Recognition of an Acinetobacter DUF2846 protein by an antibody Fv

The surface that this antibody Fv covers on its target, a DUF2846 domain-containing protein from Acinetobacter, consists of strands and their adjoining loops. An acidic turn lies beside a phenylalanine, and nearby strands present valines flanked by lysines. All structures here are computed, and every verdict on binding comes from a prediction rather than a measurement.

Target sequence: MIRSGSLVLLSLLLTACGTPLSTYNKPSNLLFQQKDGNSNQVIHVYRDNKLCLNDDKNRQVCPINFYIDDFKAGTFYINNKANYYLKPDAYVLKVKSCKTECATYVFKLDLNNQLKAPDFKISIDENDKPFITQISTQGVS

Starting Fv: VH: QVQLVQSGAEVKKPGASVKVSCKASGYNFADHGMHWVRQAPGQGLEWMGYIYAKADLAKYNEKFRGKATMTSDTSASTAYMELSSLRSDDTAVYYCARLPNTDEDFSYWGQGTTVTVSS VL: DIVMTQSPSTLSASVGDRVTITCKASQDIQDKLAWYQQKPGKAPKLLISDADILQSGVPSRFSGSGSGTEFTLTISSLQPDDFATYFCQQYYELPYTFGQGTKLEIK

Binder residues carry H: for the heavy chain or L: for the light chain, and target residues have no prefix. Numbering is sequential along each chain.

In the starting model, CDR-H2 lies across V92 and V106 and reaches the acidic turn, D69 and D70. H:Y50 hydrogen-bonds to D69, and H:K59 forms salt bridges with D69 and D89. From CDR-L3, L:L94 and L:Y96 rest against F71. Each candidate is made from the running best, initially this Fv, and compared with it.

1. H:E104N/L:L94V is predicted to bind far worse, and the starting Fv remains the running best. Position H:104, in CDR-H3, has no lasting target contact as either glutamate or asparagine, while the shorter valine at L:94 still meets F71. The contacts do not explain the loss, and neither substitution can be blamed alone.

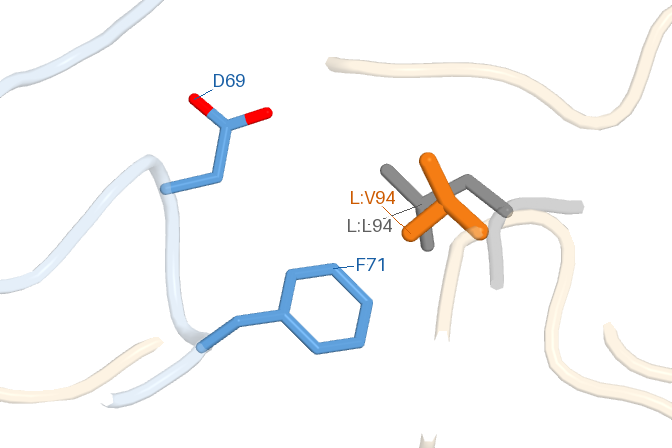
L:L94V beside D69 and F71, with the old side chain in gray, the new one in orange and target residues in blue. Here and below, any dashes link polar atoms that lie close in one sampled model; a bond that most other predictions lack is treated as absent in the text.

2. H:K54E/H:N101D is predicted to destabilize the complex greatly and is dropped. In the running best, H:K54 of CDR-H2 hydrogen-bonds to T104 and lies against V106, while H:N101 of CDR-H3 grazes D70. A new carboxylate near D70 may be repelled, but the candidate cannot be placed reliably on the target, so its contacts are unknown.

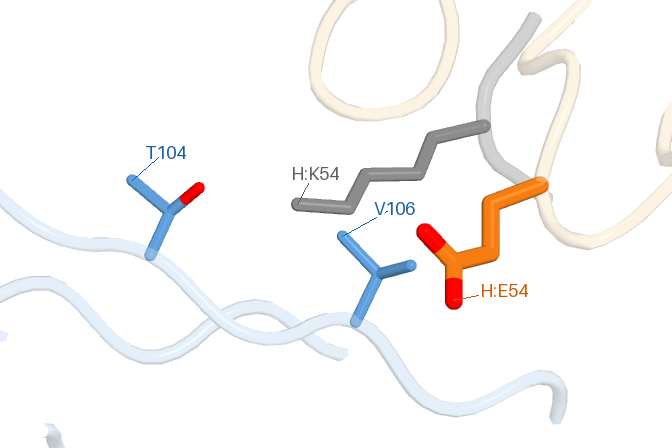
H:K54E with target residues T104 and V106.

3. With H:G33R/H:L57R, predicted binding is worse, and the running best stands. The arginine at H:33, in CDR-H1, turns a marginal contact with D70 into a salt bridge and hydrogen-bonds to the D69 backbone, but it also approaches K94. The arginine at H:57, in CDR-H2, keeps V92, gives up the leucine's packing against A90 and Y91, and brings its charge near K108. H:Y50 also loses its bond to D69. Repulsion from the lysines and the lost contacts plausibly outweigh the new polar bonds.

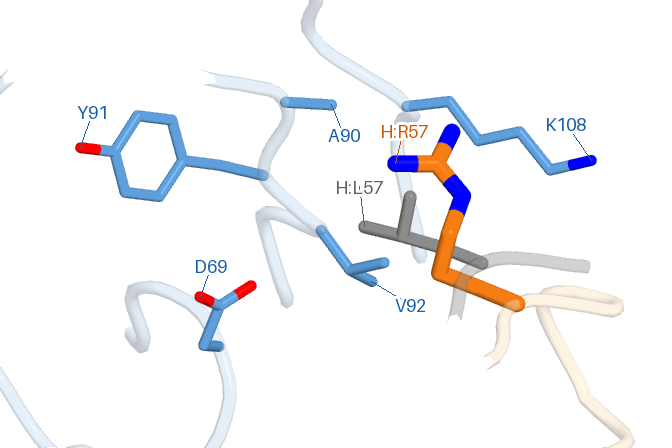
H:L57R among D69, A90, Y91, V92 and K108.

4. H:E104N/L:Y96P is predicted to stabilize the complex and becomes the running best. Proline preserves the tyrosine's contact with F71, and H:104 still has no steady partner. Around them, H:H35 gains a hydrogen bond to D70, L:Y91 meets F71 and L:K32 meets L31, although H:T102 loses its bond to the K72 backbone. The compact proline may let both chains settle differently around F71, but its share cannot be separated from the asparagine's.

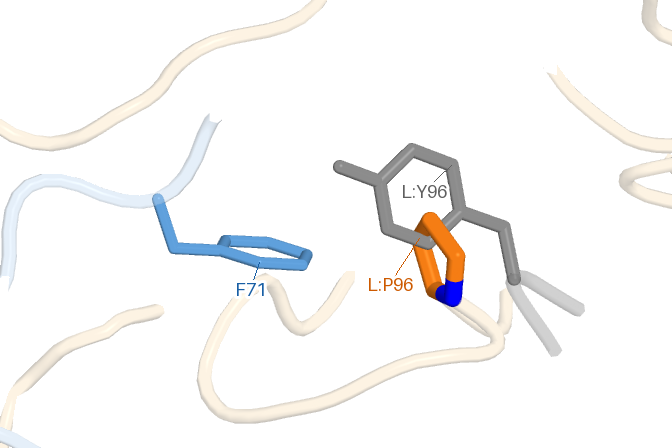
L:Y96P next to target residue F71.

5. H:D56I/L:L94D is predicted to bind much worse and is not kept. Beforehand, H:D56 of CDR-H2 only brushes K108, whereas L:L94 sits against D69 and F71. No dependable arrangement emerges for the candidate. One reasonable inference is that aspartate at L:94 offers little to the phenyl ring and repels D69, though the isoleucine may also contribute.

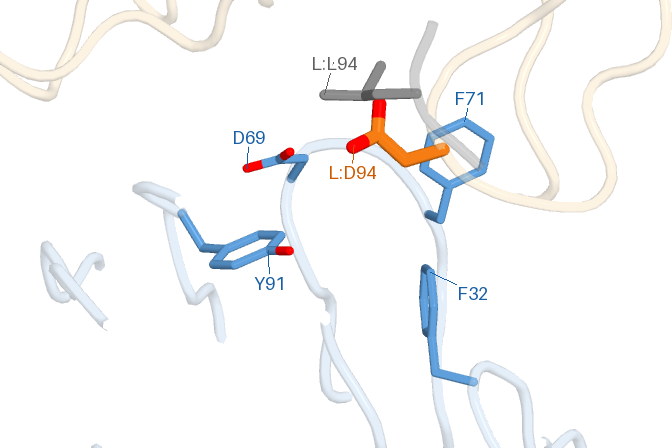
L:L94D with F32, D69, F71 and Y91 of the target.

6. For H:Y52D/L:Y92N the prediction is better binding, and both substitutions carry forward. The tyrosine at H:52, in CDR-H2, touches V92, K94 and V106 and hydrogen-bonds to K94; aspartate retains only the V92 contact. In CDR-L3, asparagine trades the tyrosine's packing against L31 for glancing contact with L31, F32 and Q34. H:A55 newly reaches K108, but the substituted residues mostly lose contacts, so the gain has no clear structural explanation.

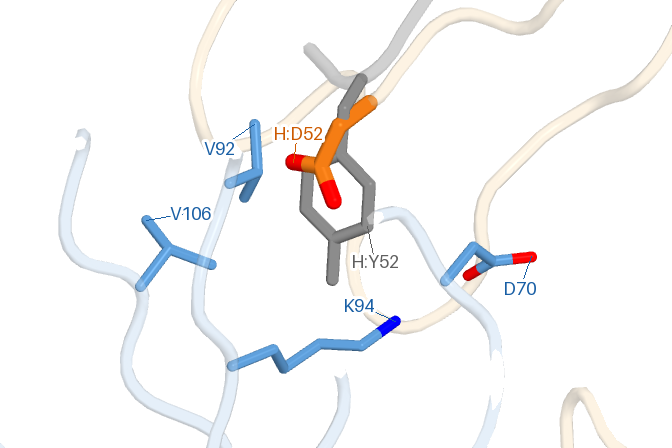
H:Y52D amid D70, V92, K94 and V106.

7. The single substitution H:P100H is predicted to stabilize the complex, giving a new running best. The proline, in CDR-H3, scarcely reaches F71, and histidine makes no persistent contact. Its neighbours do: H:L99 now lies against D70, the H:T102 backbone hydrogen-bonds to K72, and H:N104 meets F71, while elsewhere H:D31 loses its packing against T104. The benefit appears indirect, perhaps because removing the proline ring frees the loop backbone to fit the target.

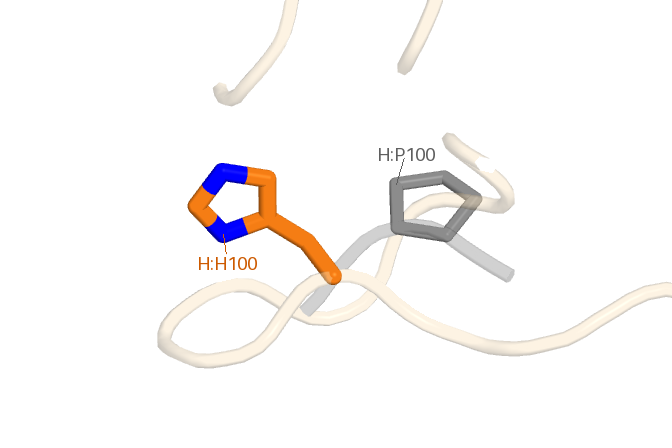
H:P100H, with the old binder laid onto the new pose and no target residue near enough to draw.

8. H:G33L/H:A55M is predicted to destabilize the complex severely, so the running best is unchanged. By now H:G33 hydrogen-bonds to D70 through its backbone, and leucine replaces that bond with packing against D69 and D70. In CDR-H2, methionine keeps the alanine's contact with K108 but exchanges V92 for V106. Pressing a hydrocarbon against the acidic turn at the cost of a hydrogen bond is a likely penalty, although the pair does not isolate it.

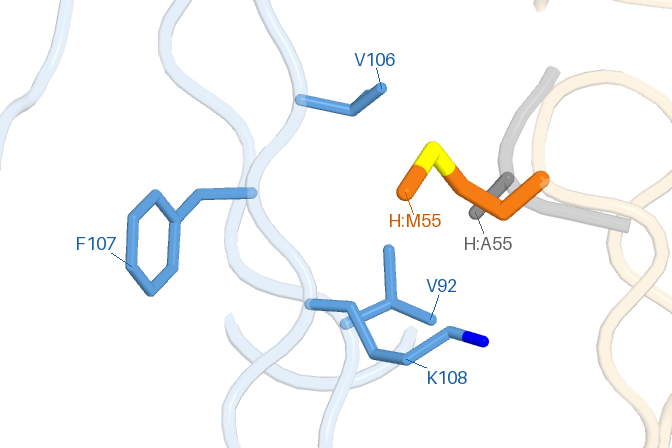
H:A55M beside V92, V106, F107 and K108.

9. L:L94V alone leaves predicted binding about the same, and leucine stays. Valine holds F32 and F71 but no longer reaches D69. Elsewhere, H:W47 and H:L57 gain packing while CDR-L1 loses hydrogen bonds. Either aliphatic residue seems adequate here, which suggests that the loss in candidate 1 depends on the accompanying substitution or the earlier background.

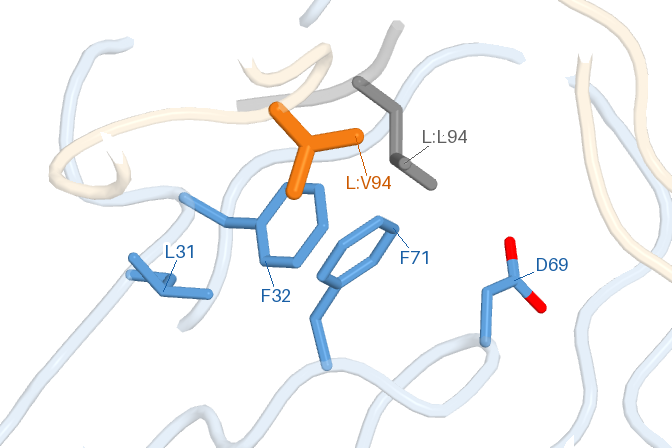
L:L94V with target residues L31, F32, D69 and F71.

10. H:L57E/L:K32A is predicted to make little difference to the complex and is not adopted. Glutamate keeps the leucine's contact with V92 and adds a salt bridge to K108, while alanine in CDR-L1 largely gives up the lysine's packing against L31. The effects may cancel, or both may be small, since an exposed salt bridge often barely repays the cost of displacing water.

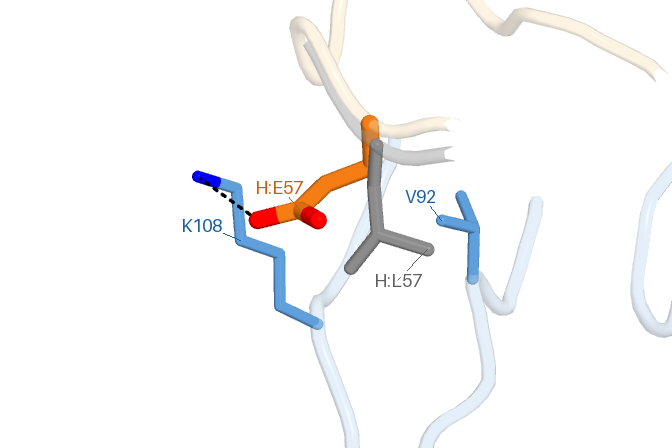
H:L57E alongside V92 and K108.

11. H:H32Y/L:D28H is predicted to bind about as well as the running best, which is retained. Either ring at H:32, in CDR-H1, merely skims D70, K94 and K96. In CDR-L1, position L:28 loses a backbone hydrogen bond to Q34, while elsewhere H:D31 regains packing against T104. Both substituted positions appear peripheral.

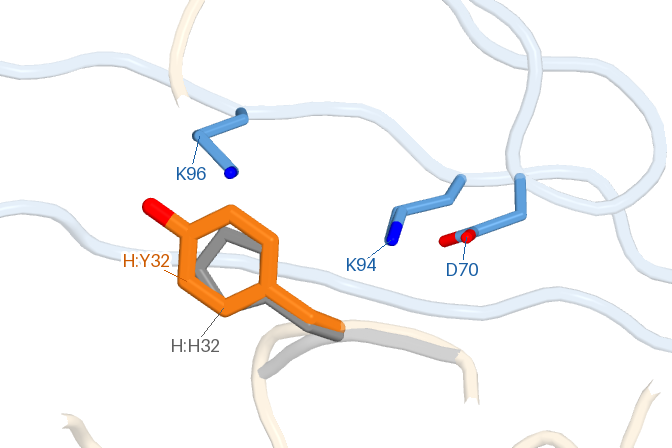
H:H32Y near D70, K94 and K96.

12. Predicted binding is far worse for H:G33H/H:N104W/L:Y91W, and the candidate is discarded. In the running best, the H:G33 backbone bonds to D70, H:N104 lies against F71 and K72 and bonds to the K72 backbone, and L:Y91 of CDR-L3 touches F71. The candidate yields no trustworthy bound structure. Every substitution adds bulk around the same short stretch of target, so crowding is a plausible cause.

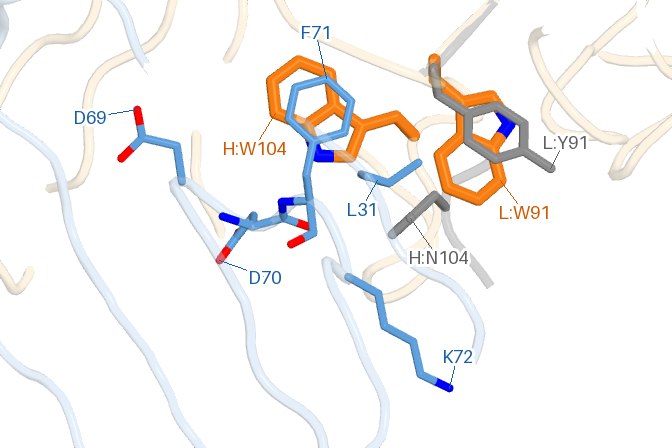
H:N104W/L:Y91W with L31, D69, D70, F71 and K72 of the target.

13. H:K54V/H:A55F/H:H100S is predicted to bind better and takes over as the running best. Valine forfeits the lysine's hydrogen bond to T104 but stays against V106. Phenylalanine keeps the alanine's contacts with V92 and K108 and extends to V106 and F107. Serine at H:100, like histidine, has no steady partner. In addition, H:L57 regains A90 and Y91, and framework residue H:W47 meets F71. Broader nonpolar cover of the strands probably helps, though no substitution is tested separately.

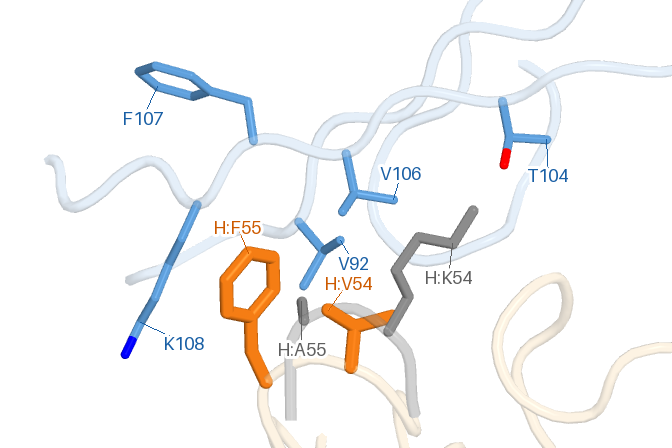
H:K54V/H:A55F with V92, T104, V106, F107 and K108.

14. H:H35P/H:Y50D is predicted to destabilize the complex greatly and is set aside. H:H35 of CDR-H1 hydrogen-bonds to D70 and touches F71, and proline does neither. H:Y50 of CDR-H2 bonds to D69 and covers the turn, whereas aspartate loses that bond and puts a like charge beside D70. The Fv shifts: H:D52 gains a salt bridge to K94 but also nears D70, and the backbone bonds from H:D31 to K94 and H:G33 to D70 disappear. The acidic turn seems poorly served when a carboxylate arrives and its hydrogen-bond partners leave.

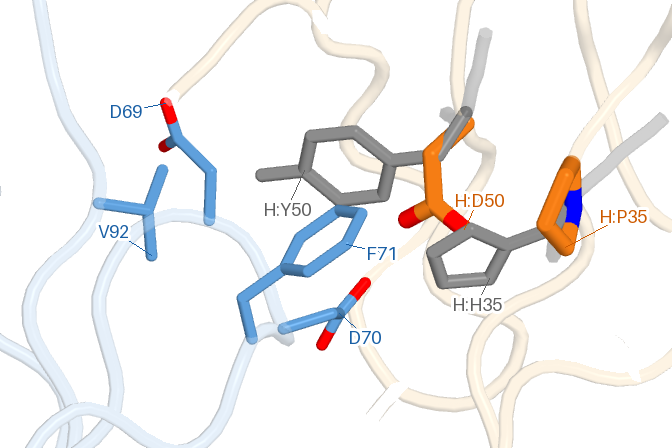
H:H35P/H:Y50D around D69, D70, F71 and V92.

The best design overall is candidate 13, which is predicted to bind far better than the starting Fv and has a confidently modelled interface. It carries H:Y52D/H:K54V/H:A55F/H:P100S/H:E104N/L:Y92N/L:Y96P.

Final Fv: VH: QVQLVQSGAEVKKPGASVKVSCKASGYNFADHGMHWVRQAPGQGLEWMGYIDAVFDLAKYNEKFRGKATMTSDTSASTAYMELSSLRSDDTAVYYCARLSNTDNDFSYWGQGTTVTVSS VL: DIVMTQSPSTLSASVGDRVTITCKASQDIQDKLAWYQQKPGKAPKLLISDADILQSGVPSRFSGSGSGTEFTLTISSLQPDDFATYFCQQYNELPPTFGQGTKLEIK

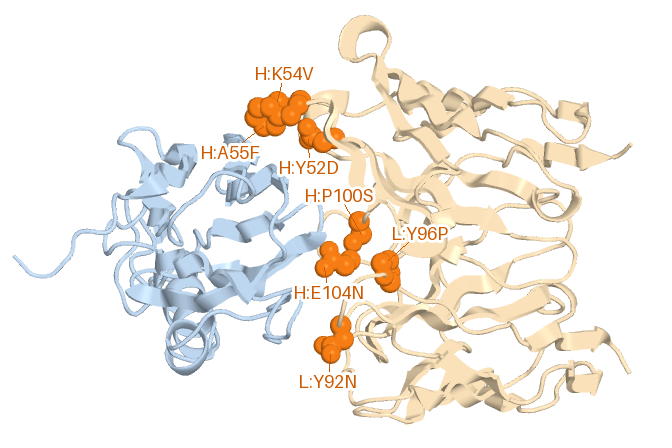
The whole final complex, with the target in pale blue, the binder in pale orange and side chains that differ from the start as orange spheres.

At the acidic turn, the predictions favor hydrogen-bond partners in a close fit: H:Y50 for D69, and H:H35 and the backbone of H:G33 for D70, with the positive H:K59 bridging D69 and D89. Around F71 they favor a largely nonpolar enclosure that includes H:W47, H:L99, proline at L:96 and leucine or valine at L:94. CDR-H3 holds K72 through H:T102 and H:N104, and fares better without proline at H:100. Over V92 and V106, the favored design presents hydrophobic side chains at H:54, H:55 and H:57, with an aromatic ring at H:55, although glutamate at H:57 appears tolerated beside K108.

The predictions disfavor candidates with bulk at H:33, large rings added together around F71, arginines near K94 and K108, or new acids at H:50, H:54, H:101 and L:94. These warnings all come from combined substitutions, and the retained H:D52 shows that the cost of an acid depends on where it sits.